The binder covers a mostly helical surface on an HTH hxlR-type domain-containing protein from Pseudomonadota. Basic and polar side chains lie beside hydrophobic ones there, with stretches of strand and loop completing the site. The binder is an antibody Fv. Nothing here rests on measurement: every structure and outcome is a computed prediction.

Target: MKEVGKSARGSSTGKPIMVLFDVLGERWSLRILWELSQTRLNFRGLQEKCGNISPTVLNKRLKQFRALNFIDHNSEGYGYTEFGKQLSCHLLALESWANQWAKNQAEGQND

Starting Fv: VH: QITLKESGPTLVKPTQTLTLTCTVSGFSLTLSSVHWIRQPPGKALEWLGVIYPAGQTSYNAAFMSRLTITKDNSKNQVVLTMNNMDPVDTATYYCARTKLGSLEFDYWGQGTLVTVSS VL: DIQMTQSPSSLSASVGDRVTITCKASQDILDELAWYQQKPGKAPKLLIYDATKRYTGVPDRFSGSGYGTDFTFTISSLQPEDIATYFCQQTDIHPYTFGQGTKLEIK

Computed backbone of the complex, before any changes:
Amino acid sequence: MKEVGKSARGSSTGKPIMVLFDVLGERWSLRILWELSQTRLNFRGLQEKCGNISPTVLNKRLKQFRALNFIDHNSEGYGYTEFGKQLSCHLLALESWANQWAKNQAEGQND
Amino acid sequence: QITLKESGPTLVKPTQTLTLTCTVSGFSLTLSSVHWIRQPPGKALEWLGVIYPAGQTSYNAAFMSRLTITKDNSKNQVVLTMNNMDPVDTATYYCARTKLGSLEFDYWGQGTLVTVSS
Amino acid sequence: DIQMTQSPSSLSASVGDRVTITCKASQDILDELAWYQQKPGKAPKLLIYDATKRYTGVPDRFSGSGYGTDFTFTISSLQPEDIATYFCQQTDIHPYTFGQGTKLEIK
Repeated sequence: MKEVGKSARGSSTGKPIMVLFDVLGERWSLRILWELSQTRLNFRGLQEKCGNISPTVLNKRLKQFRALNFIDHNSEGYGYTEFGKQLSCHLLALESWANQWAKNQAEGQND
Repeated sequence: QITLKESGPTLVKPTQTLTLTCTVSGFSLTLSSVHWIRQPPGKALEWLGVIYPAGQTSYNAAFMSRLTITKDNSKNQVVLTMNNMDPVDTATYYCARTKLGSLEFDYWGQGTLVTVSS
Repeated sequence: DIQMTQSPSSLSASVGDRVTITCKASQDILDELAWYQQKPGKAPKLLIYDATKRYTGVPDRFSGSGYGTDFTFTISSLQPEDIATYFCQQTDIHPYTFGQGTKLEIK
């Protein structure tokens, strides 16, 4: 996405969290970033991990993350930059929370 | 109107440090990356490095030991510092931007020719 | 570093001709290719990005194609103002690298 206006919904108000929400709220964004929290993956590996994501959508998301310096691309594939690892830590914490949430629901179903 | 303009010395002696300033207008350095690229006379463009909206940098490994890119968002300035200049560093130096979500250079400065000679 | 090999190095054509320039990457770069026009003494201007997409305001006669390693830039009907040097650039992996350029002249 190269047009300033489309990326500027919440971000035009100057709130950094709204810029992040615009990026993360695109379809597949959180899934791709979570998969990259596990290991570096090349394009084909990300397609496989994400299931039925189209190559066009995957490519667009990866370009957005690279433009923000969340991830880079090298001979080992796509992965987090040192800057992006701070975001990755929050995604891993969210995974931990989700696992506890699922455990609590399973315990609530015990009788 | 989006503009970038390079300023600094046009003649530098070997071993001296080059400092160039890119002054931008019409966009925010908090939303766009600024890159430095140079073009030696009659040769291909060479990418030097980038400074991202959040202030991180990435450099071409070939120049990394003598290259620093910094910025001041409030002054709309991006600064290139290149140590230990040599006559082979004679080139036109450009700053260029990428907008959020993009990797190509949609706006470039006019360039400034820097000659390195004794 | 990804080497970008551009051909031809120079080209002479008549107004109205179809002009084709090629760019080959030393490794697969998907669609991560841009094309620029540079007139003497001026900075490059972006024409094509993501291999095939025209930048805003770029005339329809300019187009790009290709994917992977082999890319083509085309001017469908050459105009007098198209005298320039044209460069490709990969945007896949740092350091970004450029082709040597194709100098286009009109006969």

Binder residues carry the prefix H: for the heavy chain or L: for the light chain, and target residues carry none. Numbering runs sequentially along each chain.

At the start, CDR-H2 sets H:Tyr52 against Asn69, and H:Ala54 and H:Gln56 against Phe83. In CDR-H3, H:Leu100 meets Leu68, while H:Leu103 lies across Lys63, Arg66 and Ala67. The light chain's L:Asp31, L:Glu32 and L:Asp50 form salt bridges with Lys63, and L:Glu32 also pairs with Arg66. L:Leu30 rests on Phe43, and CDR-L3 reaches Arg66, His73 and Asn74. Each mutant is built from and compared with the current lead, the best design up to that point.

Carrying L:T91Y, the complex is predicted to be more stable than the starting one. This CDR-L3 residue hydrogen-bonds to Arg66 through its backbone both before and after the swap, so the contacts do not explain the gain. The aromatic ring may help support the antibody's own loops. The mutant becomes the current lead.

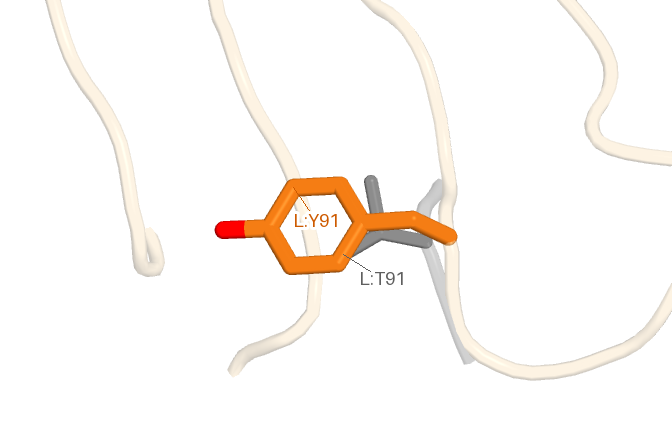
L:T91Y is shown with the old side chain gray and the new one orange; target residues, blue in close-ups, are too distant to appear here. In every panel, a dashed line is a polar contact in that particular model; a bond that most other predictions lack is treated as absent in the text.

Relative to the current lead, L:D50Y with L:Y91F is expected to bind far worse, and the pair is dropped. No reliable pose emerges, so the new contacts are unknown. Tyrosine cannot keep the salt bridge from L:Asp50 in CDR-L2 to Lys63, a plausible cost, but its effect cannot be separated from removing the hydroxyl of L:Tyr91.

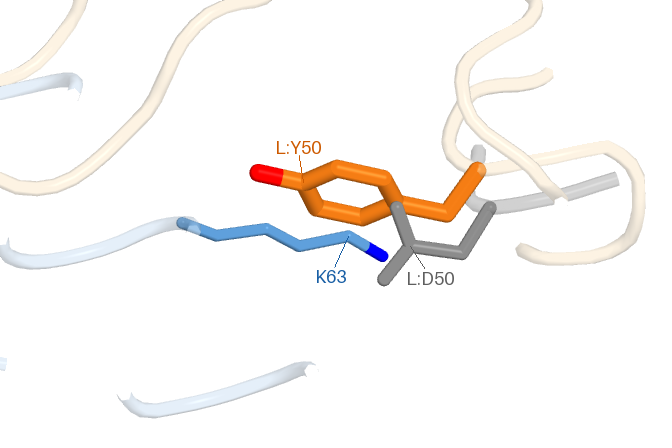
L:D50Y is shown beside the target's Lys63.

The pair H:A54P and L:D92T, set against the current lead, is predicted to underperform it. Proline keeps alanine's contact with Phe83. In CDR-L3, threonine retains the backbone bond to Arg66 but merely leans on His73, where aspartate makes a hydrogen bond. L:Asp31 also loses its bond to Asn59. These polar losses may be responsible, though proline could also strain CDR-H2, and neither swap is kept.

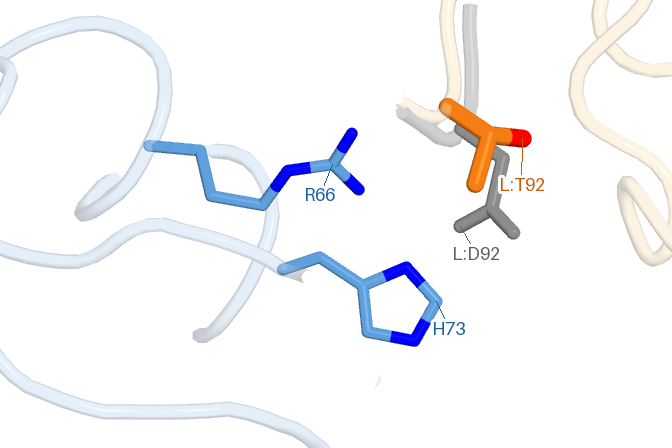
L:D92T is shown with the target's Arg66 and His73.

In terms of predicted binding, H:L103M is a step backward from the current lead. Methionine still touches Arg66 and Ala67 but gives up leucine's contact with Lys63. As both side chains are hydrophobic, shape is the likely difference: branched leucine seems to cover this helical face better than a flexible, unbranched chain. Leucine stays.

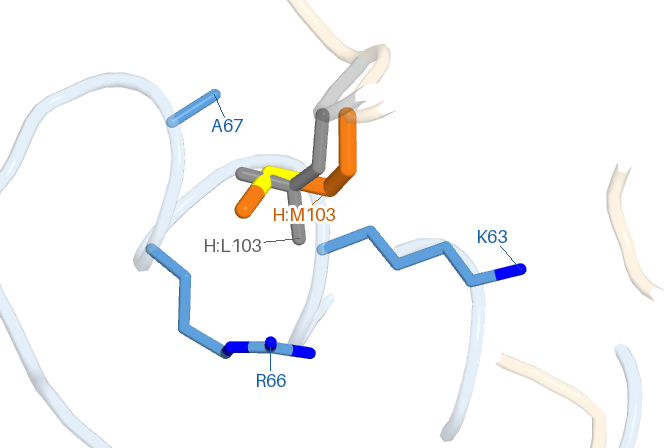
H:L103M is shown against the target's Lys63, Arg66 and Ala67.

The computed effect of L:Y91E is to weaken binding, so tyrosine remains. The backbone bond to Arg66 persists, and neighbouring L:Asp92 even gains packing against His73, leaving the loss unexplained by contacts. With both threonine and glutamate ranking below tyrosine, a structural role for the ring is a reasonable inference.

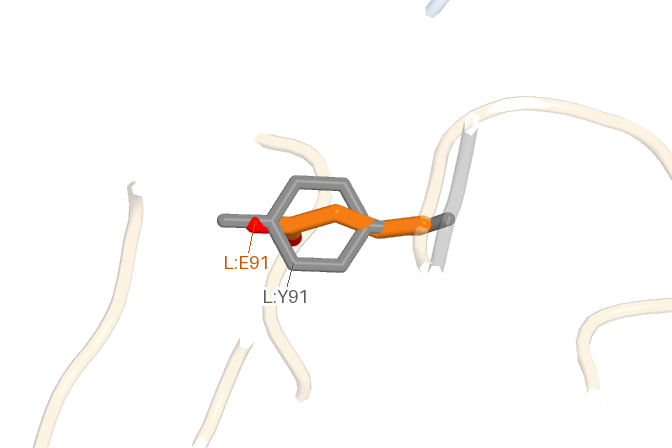
L:Y91E is shown with no target residue near enough to draw.

With H:Y52H and L:Tyr91 unchanged alongside a second swap, H:L103G, the modelled complex appears far less stable than the current lead. The mutant cannot be placed on the target with confidence and is set aside. Glycine removes the side chain that spans Lys63, Arg66 and Ala67, while histidine alters the ring that meets Asn69. Either change could contribute.

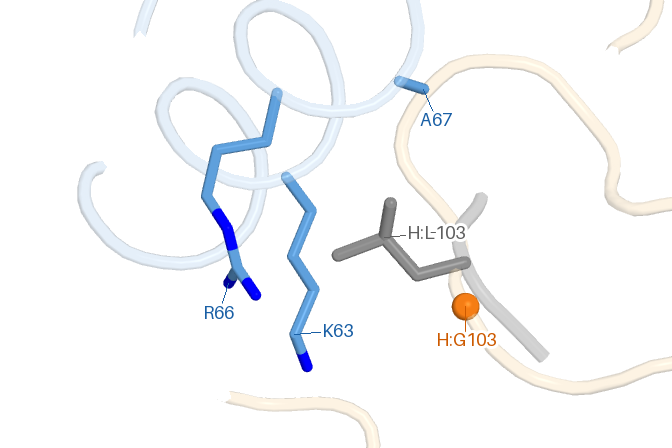
H:L103G, with the mutant laid onto the earlier pose, is shown with the target's Lys63, Arg66 and Ala67.

Relative to the current lead, H:Q56Y with H:G101H is expected to bind about the same. Tyrosine keeps the contact with Phe83 and adds a hydrogen bond to Gln86. In CDR-H3, glycine only grazes Lys63, Gln64 and Ala67, whereas histidine meets Met1 and Leu68 and bonds to the backbone of Lys2. The cost of burying polar groups may offset these additions, or the swaps may cancel. Neither is carried forward.

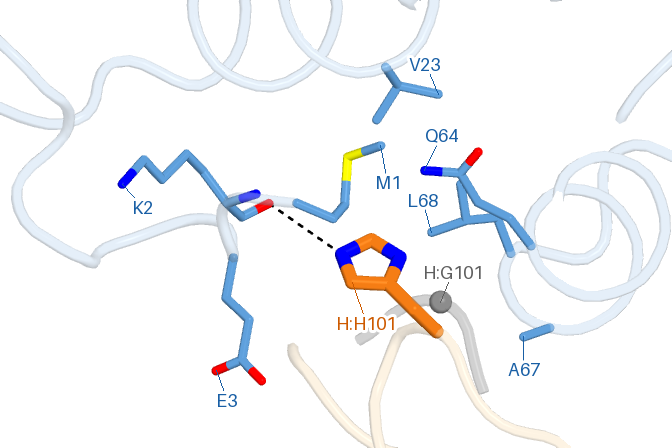
H:G101H is shown among target residues including Met1, Lys2, Val23 and Leu68.

The combination of H:Y52V and L:E32A is computed to underperform the current lead and is discarded. Valine still touches Asn69, but alanine in CDR-L1 loses glutamate's salt bridge to Arg66 and finds no lasting partner. L:Asp92 gains a backbone bond to His73. The loss could stem from the missing aromatic ring, the poorer pairing of Arg66, or both.

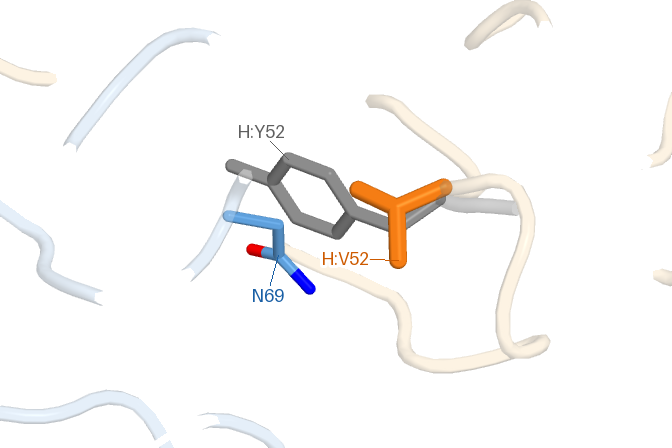
H:Y52V is shown beside the target's Asn69, with the old binder laid onto the new pose.

For predicted binding, L:D92E is a large step backward from the current lead. Glutamate preserves the backbone bond to Arg66 and the hydrogen bond to His73, and adds a salt bridge to the former and packing against the latter. The contacts therefore fail to explain the result. The extra methylene may be hard to accommodate without strain, and aspartate stays.

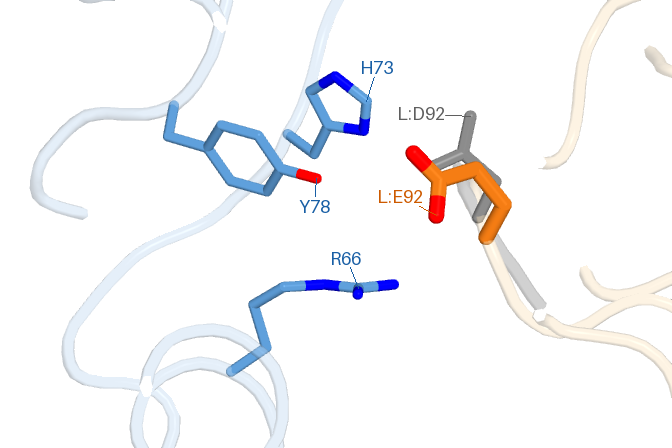
L:D92E is shown with the target's Arg66, His73 and Tyr78.

What H:G101L is predicted to do to binding is strengthen it. Where glycine only skims the helix, leucine settles against Leu68, and L:Asp92 gains a backbone bond to His73. An aliphatic side chain probably fills open space here without burying polar atoms as histidine would, although histidine appears only in a double mutant. The swap joins the current lead.

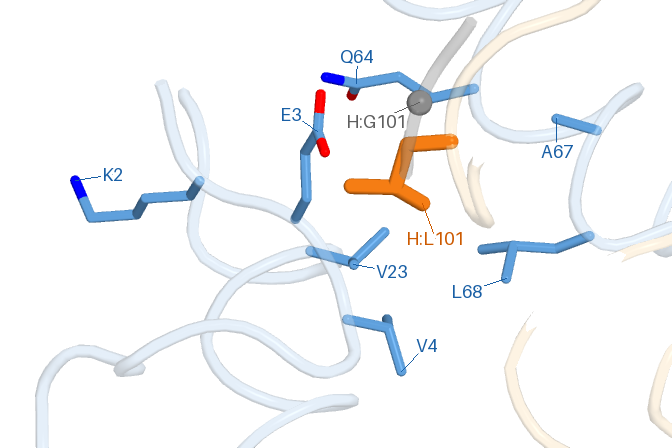
H:G101L is shown among target residues including Lys2, Val23, Gln64 and Leu68.

Carrying L:H94Q, the modelled complex appears about as stable as the current lead. Neither histidine nor glutamine at this CDR-L3 position holds a persistent contact with the target, which fits the neutral result. The lead is unchanged.

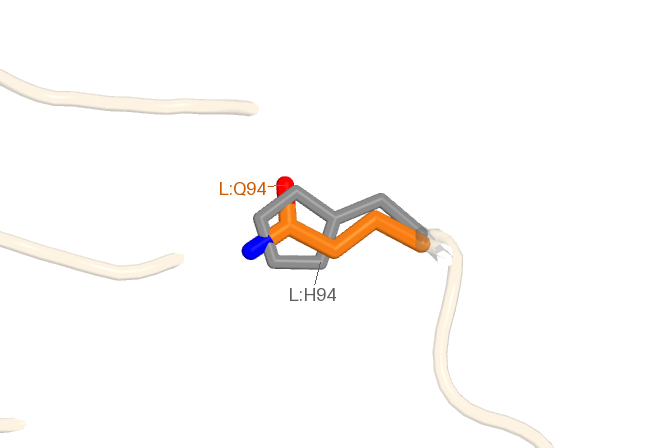
L:H94Q is shown with no target residue within drawing distance.

Relative to the current lead, L:E32N with L:H94Q is expected to bind better. L:Glu32 lies against Lys63 and forms a salt bridge with Arg66; asparagine replaces these with a hydrogen bond to Arg66. L:Gln94 still has no steady partner, and its neutrality alone points to L:E32N as the likely source of the gain. A short amide may satisfy Arg66 while easing repulsion among the light chain's acids. Both swaps enter the current lead.

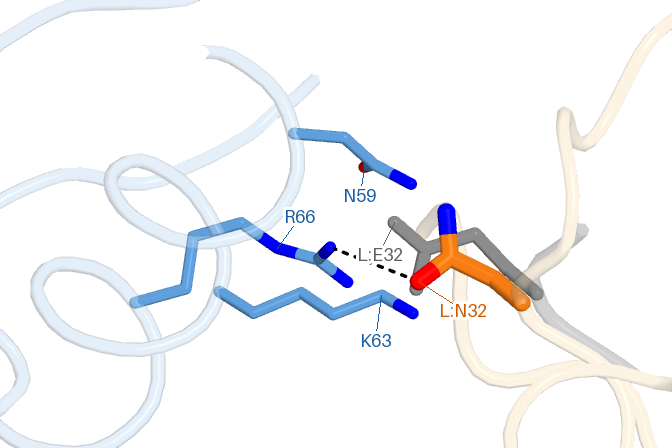
L:E32N is shown with the target's Asn59, Lys63 and Arg66.

Taken together, H:Y52V and L:D31S are predicted to underperform the current lead. Valine maintains contact with Asn69, and serine in CDR-L1 keeps the hydrogen bond to Asn59 but forfeits the salt bridge to Lys63. Elsewhere, H:Glu104 pairs with Lys63, H:Gln56 bonds to Asn69 and L:Leu30 reaches Asn59, while L:Asn32 loses its bond to Arg66. This rearrangement apparently falls short of compensating. Neither swap can be blamed alone, and both are dropped.

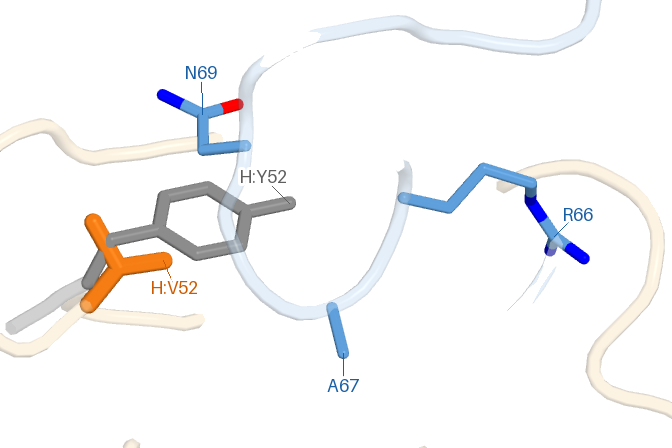
H:Y52V is shown with the target's Arg66, Ala67 and Asn69.

In terms of computed binding, H:L100F with L:Y96N is neither a clear gain nor a clear loss against the current lead. Phenylalanine keeps leucine's contact with Leu68 and extends to Val19. In CDR-L3, tyrosine's faint touch on Arg66 disappears with asparagine. Both swaps may be tolerated, or their effects may balance, and the lead stands.

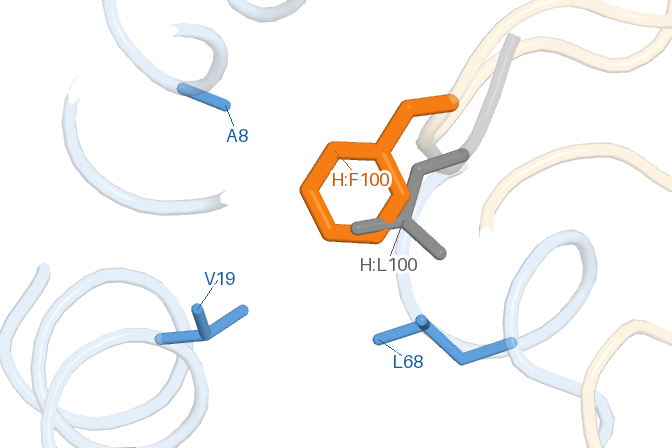
H:L100F is shown with the target's Ala8, Val19 and Leu68.

The expected effect of H:Y52N with H:Q56R is to weaken binding. Arginine stays against Phe83, but asparagine scarcely reaches Asn69. H:Ala54 loses Phe83 and H:Leu101 loses Val23, although H:Leu100 picks up Val4. The pattern suggests that the altered CDR-H2 seats the heavy chain less well, and the pair is not retained.

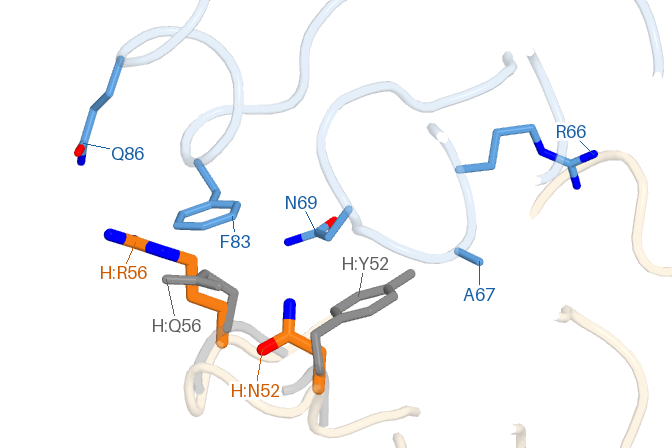
H:Q56R and H:Y52N are shown with target residues including Asn69, Phe83 and Gln86.

Carrying L:N32Y, the complex is predicted to be less stable than the current lead. Tyrosine hydrogen-bonds to Asn59 and lies against Asn59 and Lys63, but asparagine's bond to Arg66 is gone. A compact partner for Arg66 seems to be worth more here than broader contact, so asparagine stays.

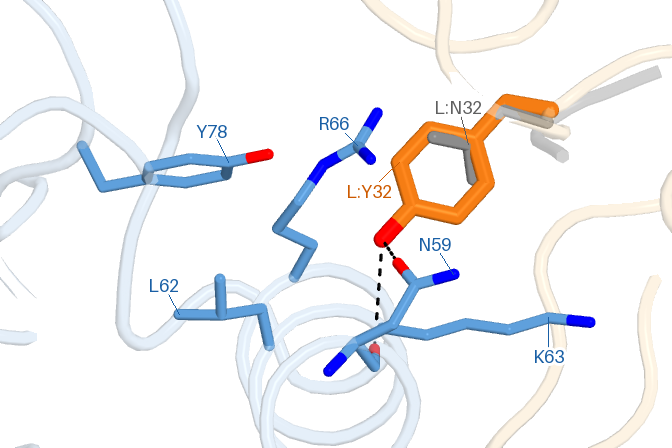
L:N32Y is shown with target residues including Asn59, Lys63 and Arg66.

Relative to the current lead, H:S102G is expected to bind much the same. Serine and glycine alike only brush Ala67 from CDR-H3, so the hydroxyl seems to contribute little. Neighbouring H:Leu101 loses its contact with Val23 without evident cost. The swap is not adopted.

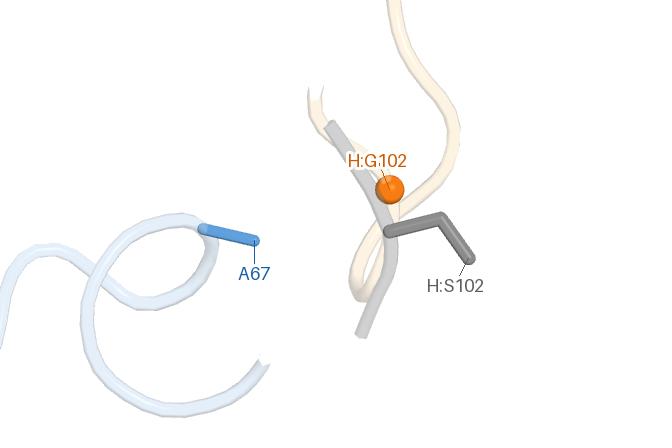
H:S102G is shown beside the target's Ala67.

The best design overall carries H:G101L, L:E32N, L:T91Y and L:H94Q. It is predicted to bind far better than the start, and its interface is modelled with confidence.

Final Fv: VH: QITLKESGPTLVKPTQTLTLTCTVSGFSLTLSSVHWIRQPPGKALEWLGVIYPAGQTSYNAAFMSRLTITKDNSKNQVVLTMNNMDPVDTATYYCARTKLLSLEFDYWGQGTLVTVSS VL: DIQMTQSPSSLSASVGDRVTITCKASQDILDNLAWYQQKPGKAPKLLIYDATKRYTGVPDRFSGSGYGTDFTFTISSLQPEDIATYFCQQYDIQPYTFGQGTKLEIK

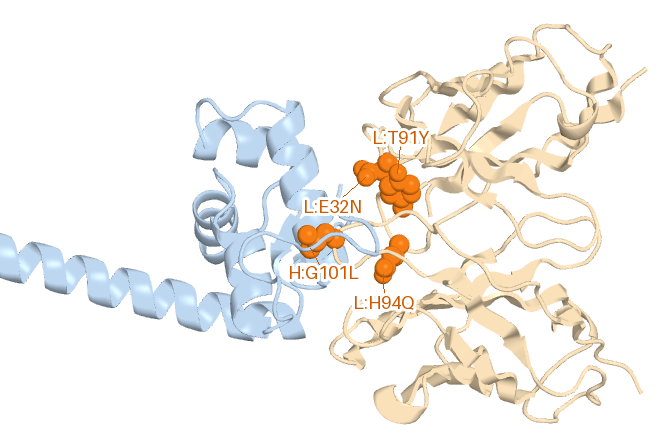
The whole final complex is shown with the target pale blue, the binder pale orange and the side chains that differ from the start as orange spheres.

The predictions favor a binder that brings hydrophobic side chains to the target's helices and well-sized polar ones to Lys63 and Arg66. In CDR-H3, that means H:Leu103 across Lys63, Arg66 and Ala67, and H:Leu101 against Lys2, Val23, Gln64 and Leu68. H:Leu100 also covers Leu68, and its position may accept phenylalanine. CDR-H2 covers Asn69 and Phe83, with H:Tyr52 the safer choice, although its replacements all come paired with other swaps.

In the light chain, the favored arrangement keeps the acids L:Asp31 and L:Asp50 at Lys63, again on evidence from paired swaps. Arg66 takes the small amide of L:Asn32 and hydrogen bonds from the CDR-L3 backbone, where aromatic L:Tyr91 is preferred and the short acid L:Asp92 also engages His73.

The predictions argue against lengthening L:Asp92, placing an acid at L:91, putting a bulky ring at L:32, or trading H:Leu103 for methionine. They also caution against judging a side chain by its added contacts, since on this surface a swap can touch more of the target and still be expected to bind worse.